The target was a phosphopantetheine-binding protein from Streptomyces.

Target sequence: MNAIQDRVTTILTSKFGVKPEELQGDVVLADLRFDSLALLELALTFSEEFDIFVAHDELSIDHTVIDTVSLVEAKGVSA

Starting nanobody, numbered sequentially along its chain: QVQLVESGGGLVQAGGSLRLSCAASGRTFNIKLMGWFRQAPGKEREFVAVVWVRNGITDYAHSVKGRFTISRDNAKNTVYLQMNSLKPEDTAVYYCAVIRTDDSGRFEHYWGQGTQVTVSS

This is the structural model for those sequences.
Amino acid sequence: MNAIQDRVTTILTSKFGVKPEELQGDVVLADLRFDSLALLELALTFSEEFDIFVAHDELSIDHTVIDTVSLVEAKGVSA
Amino acid sequence: QVQLVESGGGLVQAGGSLRLSCAASGRTFNIKLMGWFRQAPGKEREFVAVVWVRNGITDYAHSVKGRFTISRDNAKNTVYLQMNSLKPEDTAVYYCAVIRTDDSGRFEHYWGQGTQVTVSS
Repeated sequence: MNAIQDRVTTILTSKFGVKPEELQGDVVLADLRFDSLALLELALTFSEEFDIFVAHDELSIDHTVIDTVSLVEAKGVSA
Repeated sequence: QVQLVESGGGLVQAGGSLRLSCAASGRTFNIKLMGWFRQAPGKEREFVAVVWVRNGITDYAHSVKGRFTISRDNAKNTVYLQMNSLKPEDTAVYYCAVIRTDDSGRFEHYWGQGTQVTVSS
């Protein structure tokens, strides 16, 4: 289990109202009811939780949850 | 609750400038983001600009980069939007937005009432 994936999953369930059963498979953020404000809130959370900067256009409702984990990893974050 | 008071909108010719301001009052502790969205008739509200309170980093919609500048006065909990080189497509109601967290870390977001910006060609 990827430690960053665990932290992202916790963020989604604890701050964004995502239920654990909604995190199955290649679920996309649109199916988790994300809109442009929620994407900005997610970018803020990633930036603060991981001490990085995530711009508003680096996240999309078409991204899967795994894509967001990959984004955080690409910023140089390690577990 | 956070109360947001916007000012600075109006009518301006293309190529002109306007400066919007938004003062936050009330429960202003734990503000994380201050920024601007806009909504043109018949369109969805869209992101314009934001400033991260913690580190002062700014971010802009592609359509306004280089023309708009967001800034914040920490002492006054006030955010500004300097809009230069205005185009007719910038015509919209501009909304101030604040994102804060409550005591349990959940997001609360607040909107101003909006200020009309009209750019004539």

All structures and changes in binding described here were computed, and none was checked by experiment.

The first variant combined L33I in CDR1 with W52F in CDR2. The binder's Leu33 had rested on the target's Leu40, and Trp52 on its Leu44 and Phe53. Predicted binding was essentially unchanged, so the starting design remained the incumbent. Ile33 reached both leucines, while Phe52 kept only Phe53, suggesting that the hydrophobic contact had simply been redistributed.

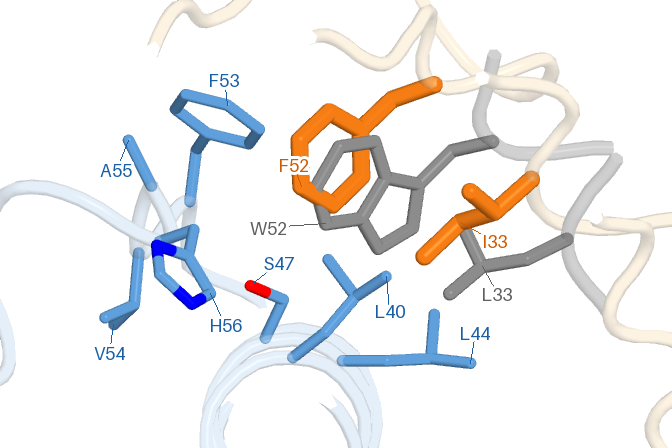
W52F and L33I near target Leu40, Leu44 and Phe53, with old side chains gray, new ones orange and target residues blue. Throughout, dashed lines are the polar contacts of just the one model drawn; the text follows the consensus of the predictions, so the two can differ.

I99N replaced a CDR3 isoleucine that lay against the target's Leu37. The score put this variant level with the incumbent. Asn99 hydrogen-bonded to target Glu41, while the binder's Lys32 and Phe107 lost touch with Leu44. The polar gain may have just offset the lost packing.

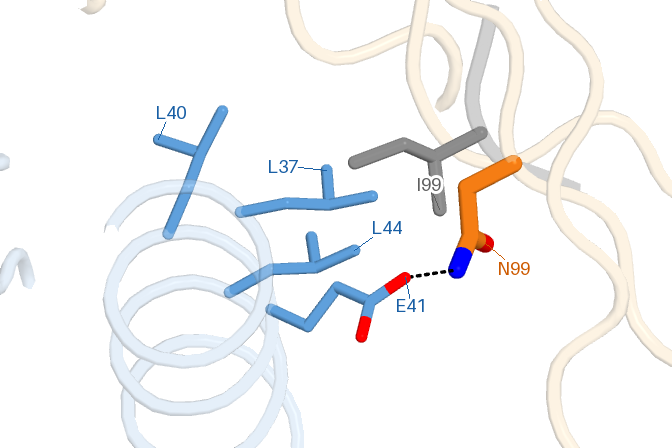
I99N with target Leu37, Leu40, Glu41 and Leu44.

W52F was then tried alone, shrinking the ring that covered target Leu44 and Phe53. It made no appreciable difference to predicted binding. Phe52 retained both partners, so a smaller aromatic ring apparently sufficed on this patch.

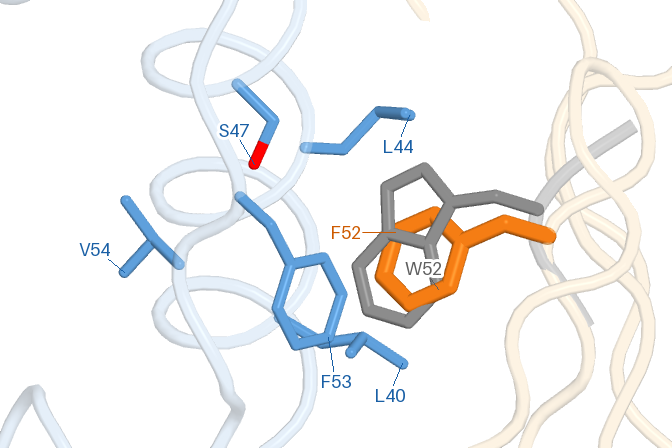
W52F with target Leu44 and Phe53.

T58V changed a CDR2 residue with no consistent target contact, and I99K put a positive charge in place of the isoleucine on target Leu37. The pair was inferior by the score and was dropped. The complex could not be modelled reliably, so contacts offered no explanation, and neither mutation could be singled out.

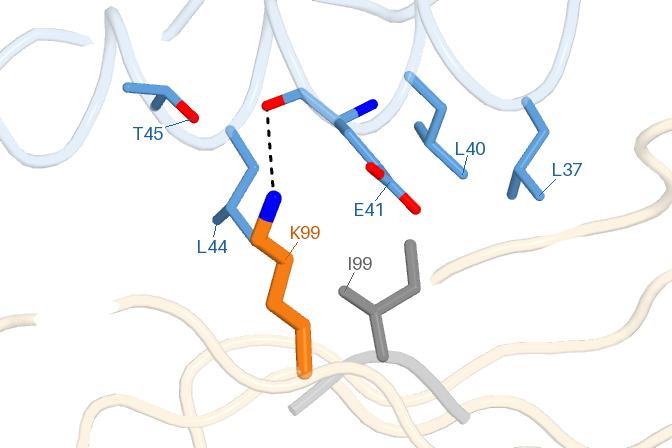
I99K with target Leu37, Glu41 and Leu44.

In CDR2, I57R altered a side chain that leaned on the target's Phe53. Binding was predicted to stay about the same. Arg57 kept that contact, probably because arginine's long stem can lie against a ring much as an aliphatic residue does.

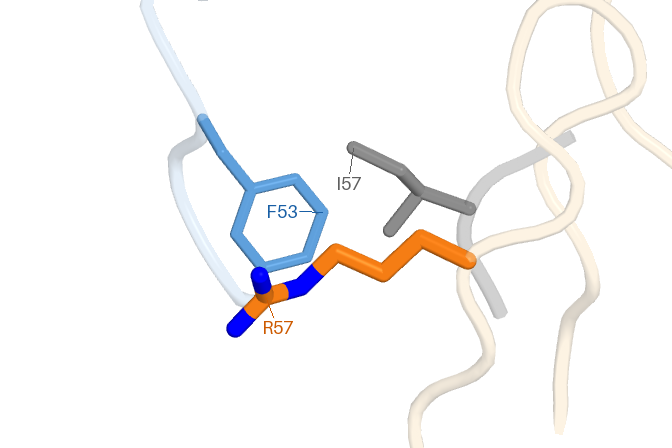
I57R with target Phe53.

N55R in CDR2 came with R106L in CDR3, at positions where neither original residue had a stable contact with the target. This variant was superior by the score and became the incumbent. Arg55 hydrogen-bonded to the backbone of target Ile52, Leu106 grazed Ser14 and Lys15, and the binder's Trp52 gained contact with Ser47. The new bond could have helped, as could removing a positive charge near Lys15, but the two mutations were not tested separately.

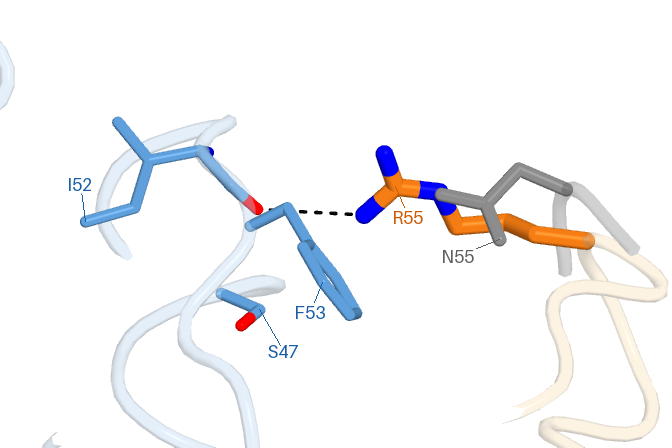
N55R with target Ser47, Ile52 and Phe53.

V50T and D59P both fell in CDR2. Val50 had sat against target Leu40, while Asp59 touched Ala55 and His56 and hydrogen-bonded to the histidine's backbone and side chain. Together they were predicted to impair binding severely. Thr50 only brushed Leu40, and Pro59 only brushed Phe53. Proline cannot supply aspartate's hydrogen bonds and threonine brings a hydroxyl to a greasy surface, so either could have been costly.

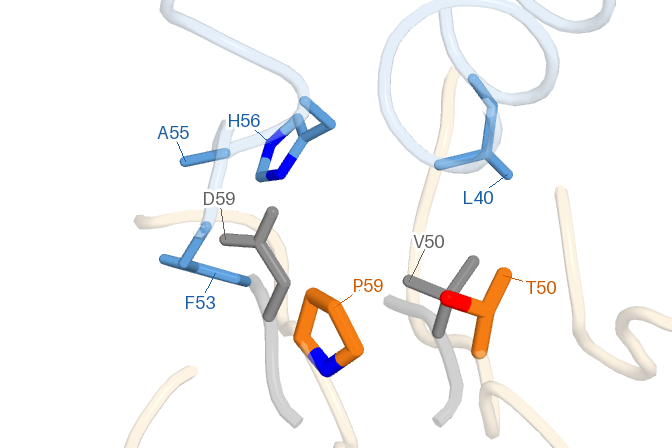
D59P and V50T with target Leu40, Phe53, Ala55 and His56.

D59H changed the same partner of target His56, alongside L106T at the light contact with Ser14 and Lys15. The result was far inferior by the score. His59 touched Ala55 and hydrogen-bonded to target Asp57, but no longer held His56, and Thr106 made no lasting contact. The binder's Phe47 also left Leu40, and Arg55 lost its backbone bond. One new polar partner seemingly could not repay these scattered losses.

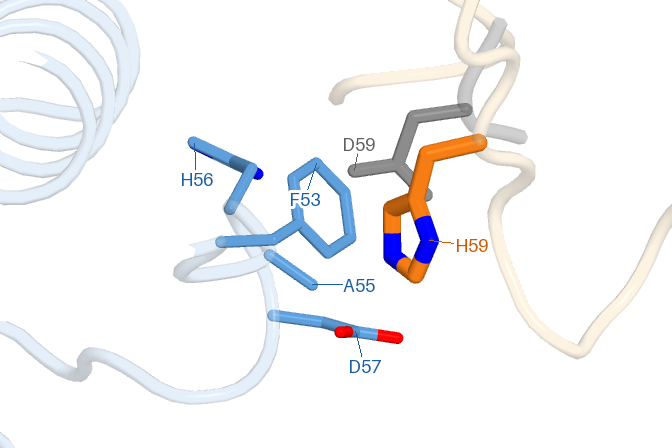
D59H with target Ala55, His56 and Asp57.

The next variant paired V50I, at the valine on target Leu40, with I99R, at the isoleucine now touching both Leu37 and Glu41. The mutations were predicted to impair binding and were not kept. Arg99 lay along Glu41 and Leu44, hydrogen-bonding to the Glu41 backbone and to Thr45, but it abandoned Leu37. Ile50, although larger than valine, lost Leu40. Giving up contact with these leucines may have outweighed the added bonds.

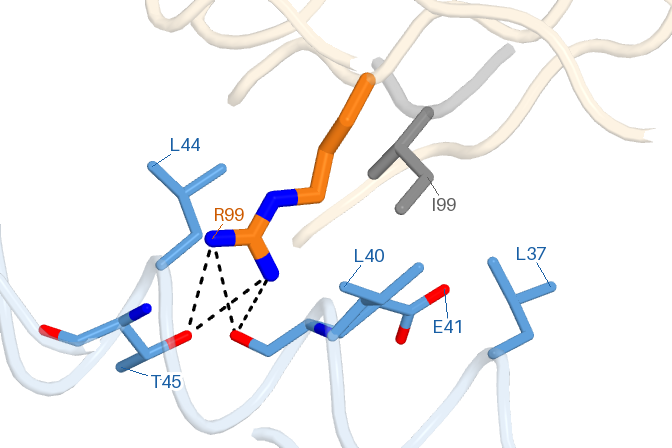
I99R with target Leu37, Glu41, Leu44 and Thr45.

G105D added an acidic side chain to a CDR3 glycine whose backbone hydrogen-bonded to target Lys15. By the score, the variant and the incumbent were about equal. Asp105 kept the bond and formed a salt bridge with Lys15. Such a pair may be worth little if exposed, since water already satisfies both charges.

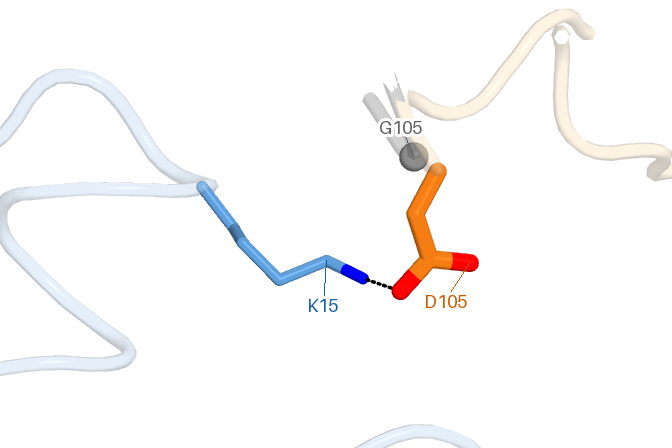
G105D with target Lys15.

R54P replaced a CDR2 arginine that by now only skimmed target Glu48, and F107S removed a CDR3 ring that lay against Phe16, Glu41 and Leu44. This combination was predicted to improve binding greatly and took over as the incumbent. Pro54 remained marginal at Glu48. Ser107, however, hydrogen-bonded to the Lys15 backbone through both its main chain and its hydroxyl, and also bonded to Glu41. Elsewhere, the binder's Phe37 gained Leu37 and Val50 gained Leu44, which Lys32 and Leu33 relinquished. A small polar residue may have let CDR3 seat more closely, though proline could also have helped by stiffening CDR2.

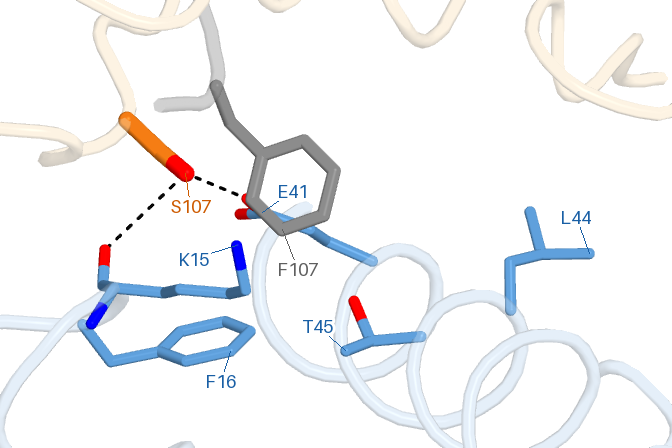
F107S with target Lys15, Phe16, Glu41 and Leu44.

D59R reversed the charge of the aspartate that was still hydrogen-bonded to target His56. The variant was superior by the score and became the new incumbent. Arg59 traded His56 for a different site, lying across Leu44 and Phe53 and hydrogen-bonding to Ser47 and the Val54 backbone. This came despite the binder's Ile57 losing Phe53, Arg55 losing a salt bridge to Asp51, and Tyr60 losing a bond to His56. The His56 bonds were therefore replaceable, and arginine probably had the reach to find alternatives that proline and histidine had not.

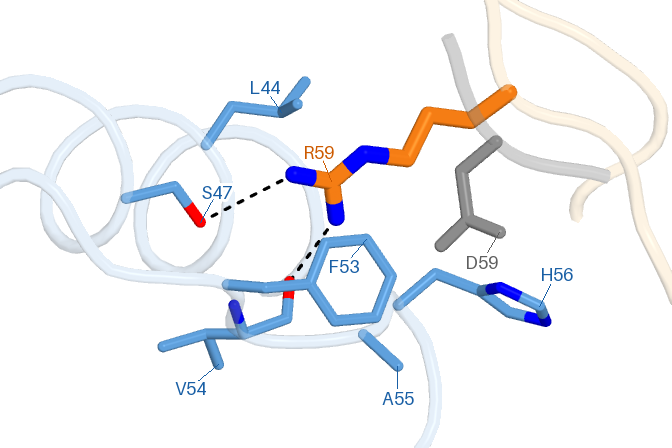
D59R with target Leu44, Ser47, Phe53, Val54 and His56.

W52H exchanged the tryptophan, now resting on target Leu44 and Glu48, for a smaller, more polar ring. It was predicted to impair binding. His52 made only glancing contact with Glu48, the binder's Leu33 shifted from Leu40 to Leu44, and Lys32 lost a salt bridge it had acquired with Glu41. Since phenylalanine had been tolerated in the starting design, the position seemed to need a hydrophobic ring more than tryptophan specifically.

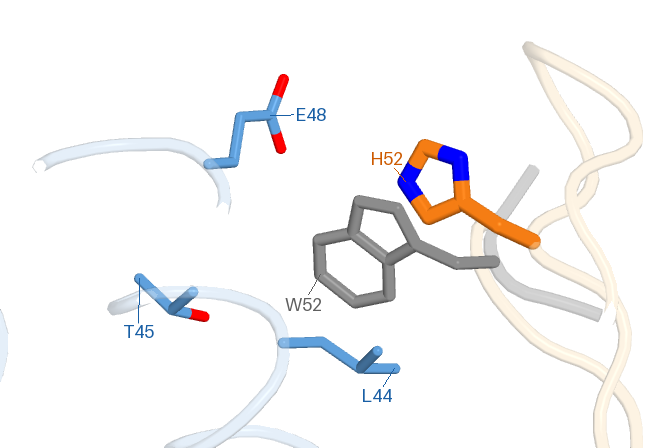
W52H with target Leu44, Thr45 and Glu48.

G105S and S107Y were introduced together in CDR3. Gly105 had been only lightly in touch with target Ser14 and Lys15, while Ser107 bridged the Lys15 backbone and Glu41. The score ranked the pair as far inferior. Ser105 stayed peripheral. Tyr107 kept the main-chain bond, pressed against Lys15, Phe16 and Glu41 and hydrogen-bonded to Thr45, but serine's side-chain bonds were gone, as was the salt bridge from binder Lys32 to Glu41. The bulky ring was the likelier cause.

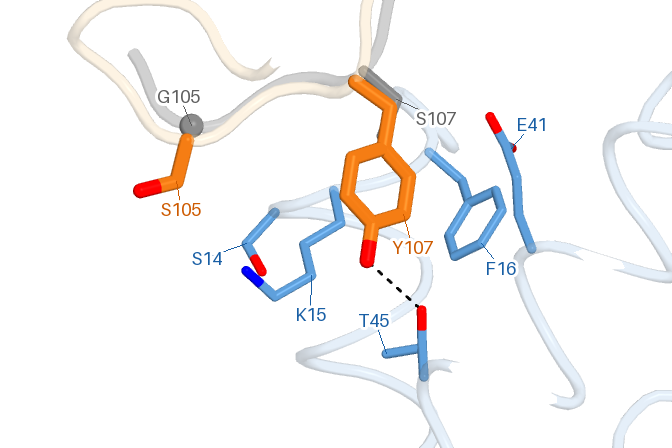
S107Y and G105S with target Ser14, Lys15, Phe16, Glu41 and Thr45.

S107L changed that serine alone, placing a hydrophobic side chain where the hydroxyl had engaged target Lys15 and Glu41. A large loss of binding was predicted. Leu107 preserved the main-chain bond and touched Lys15, Phe16 and Glu41, yet the side-chain hydrogen bonds and the Lys32 salt bridge again disappeared. This isolated the importance of Ser107 and suggested that packing here was a poor substitute for well-placed polar bonds.

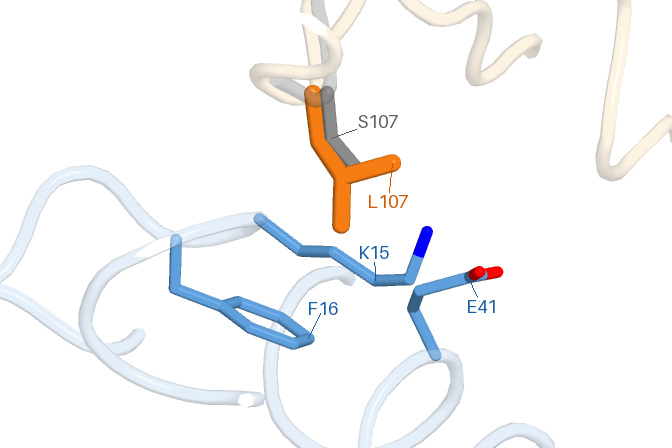
S107L with target Lys15, Phe16 and Glu41.

I99L reshaped the side chain on target Leu37 and Glu41, while S107D put a carboxylate in place of the hydroxyl bonded to Lys15 and Glu41. This variant proved far inferior by the score. Leu99 retained only Glu41. Asp107 kept the main-chain bond but set its negative charge beside Glu41, whose salt bridge with binder Lys32 was lost. Repulsion and the missing hydrogen-bond donor were plausible causes, although Leu99 may have contributed.

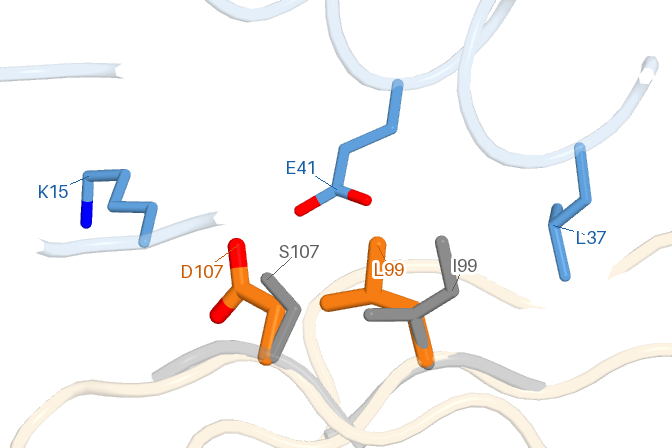
S107D and I99L with target Lys15, Leu37 and Glu41.

L106I altered the branching of the CDR3 leucine, which by this stage lay against target Lys15. Predicted binding hardly moved, and the incumbent stood. Ile106 touched Ser14 and Gly17 as well as Lys15, but the broader contact brought no evident benefit, suggesting that exact shape mattered little here.

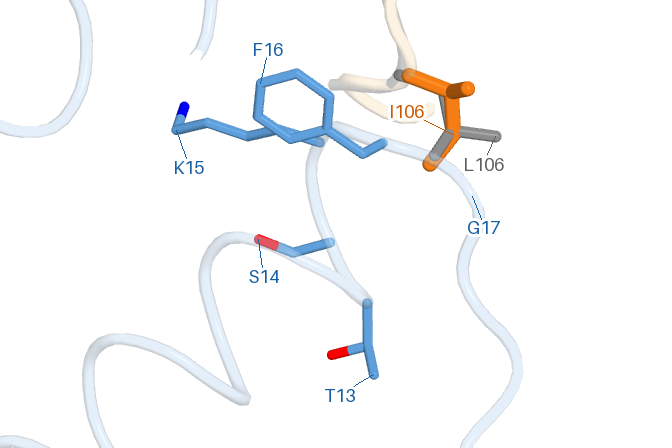
L106I with target Ser14, Lys15 and Gly17.

H109Q replaced a CDR3 histidine that touched target Leu37 and Ala38 and hydrogen-bonded to Glu41. The score did not clearly separate it from the incumbent, which was retained. Gln109 kept Leu37 and bonded to Asp35 instead, apparently an even exchange of one acidic partner for another.

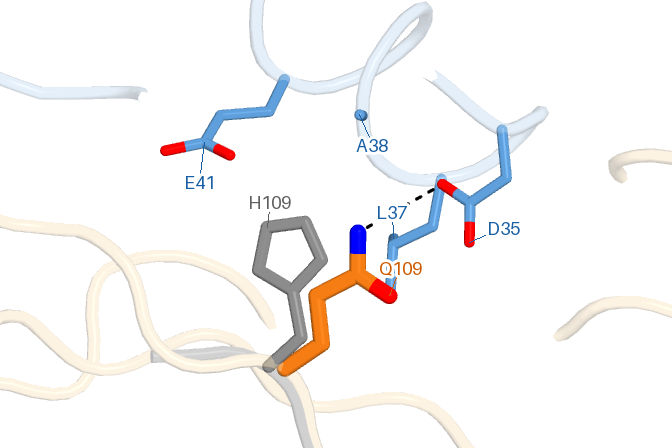
H109Q with target Asp35, Leu37, Ala38 and Glu41.

The best design overall carried R54P, N55R, D59R, R106L and F107S. It was far superior to the starting nanobody by the score, and its interface was predicted with confidence.

Final sequence: QVQLVESGGGLVQAGGSLRLSCAASGRTFNIKLMGWFRQAPGKEREFVAVVWVPRGITRYAHSVKGRFTISRDNAKNTVYLQMNSLKPEDTAVYYCAVIRTDDSGLSEHYWGQGTQVTVSS

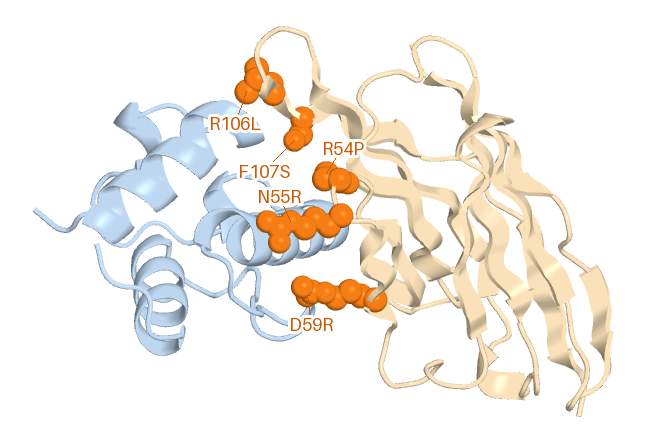
The final complex, with the target pale blue, the binder pale orange and side chains that differ from the start shown as orange spheres.

The predictions favored a binder that covered the target's helical leucines with hydrophobic side chains. Target Leu37 was met by the binder's Phe37, Ala97, Ile99, His109 and Trp111, Leu40 by Leu33, Phe37, Phe47 and Val50, and Leu44 by Trp52 and Arg59. Position 52 suited a hydrophobic aromatic ring, whereas histidine was disfavored. Variants with threonine or isoleucine at 50, or a positive charge at 99, also fared poorly, though always in company with a second mutation.

Around that core, the predictions favored precise polar contacts. Position 107 was best served by serine, small and able to link the target's Lys15 backbone to Glu41, and bulky or acidic residues there were the choices to avoid. Glu41 was also held by the binder's His109 and Lys32, and every variant that broke the Lys32 salt bridge to it was inferior by the score. In CDR2, long basic side chains suited the target, with Arg59 spanning Leu44, Ser47, Phe53 and the Val54 backbone, and Arg55 ending up paired with Glu48. Binder positions 57, 105, 106 and 109 each tolerated a substitution, but merely adding contacts at 105 or 106 brought no predicted gain.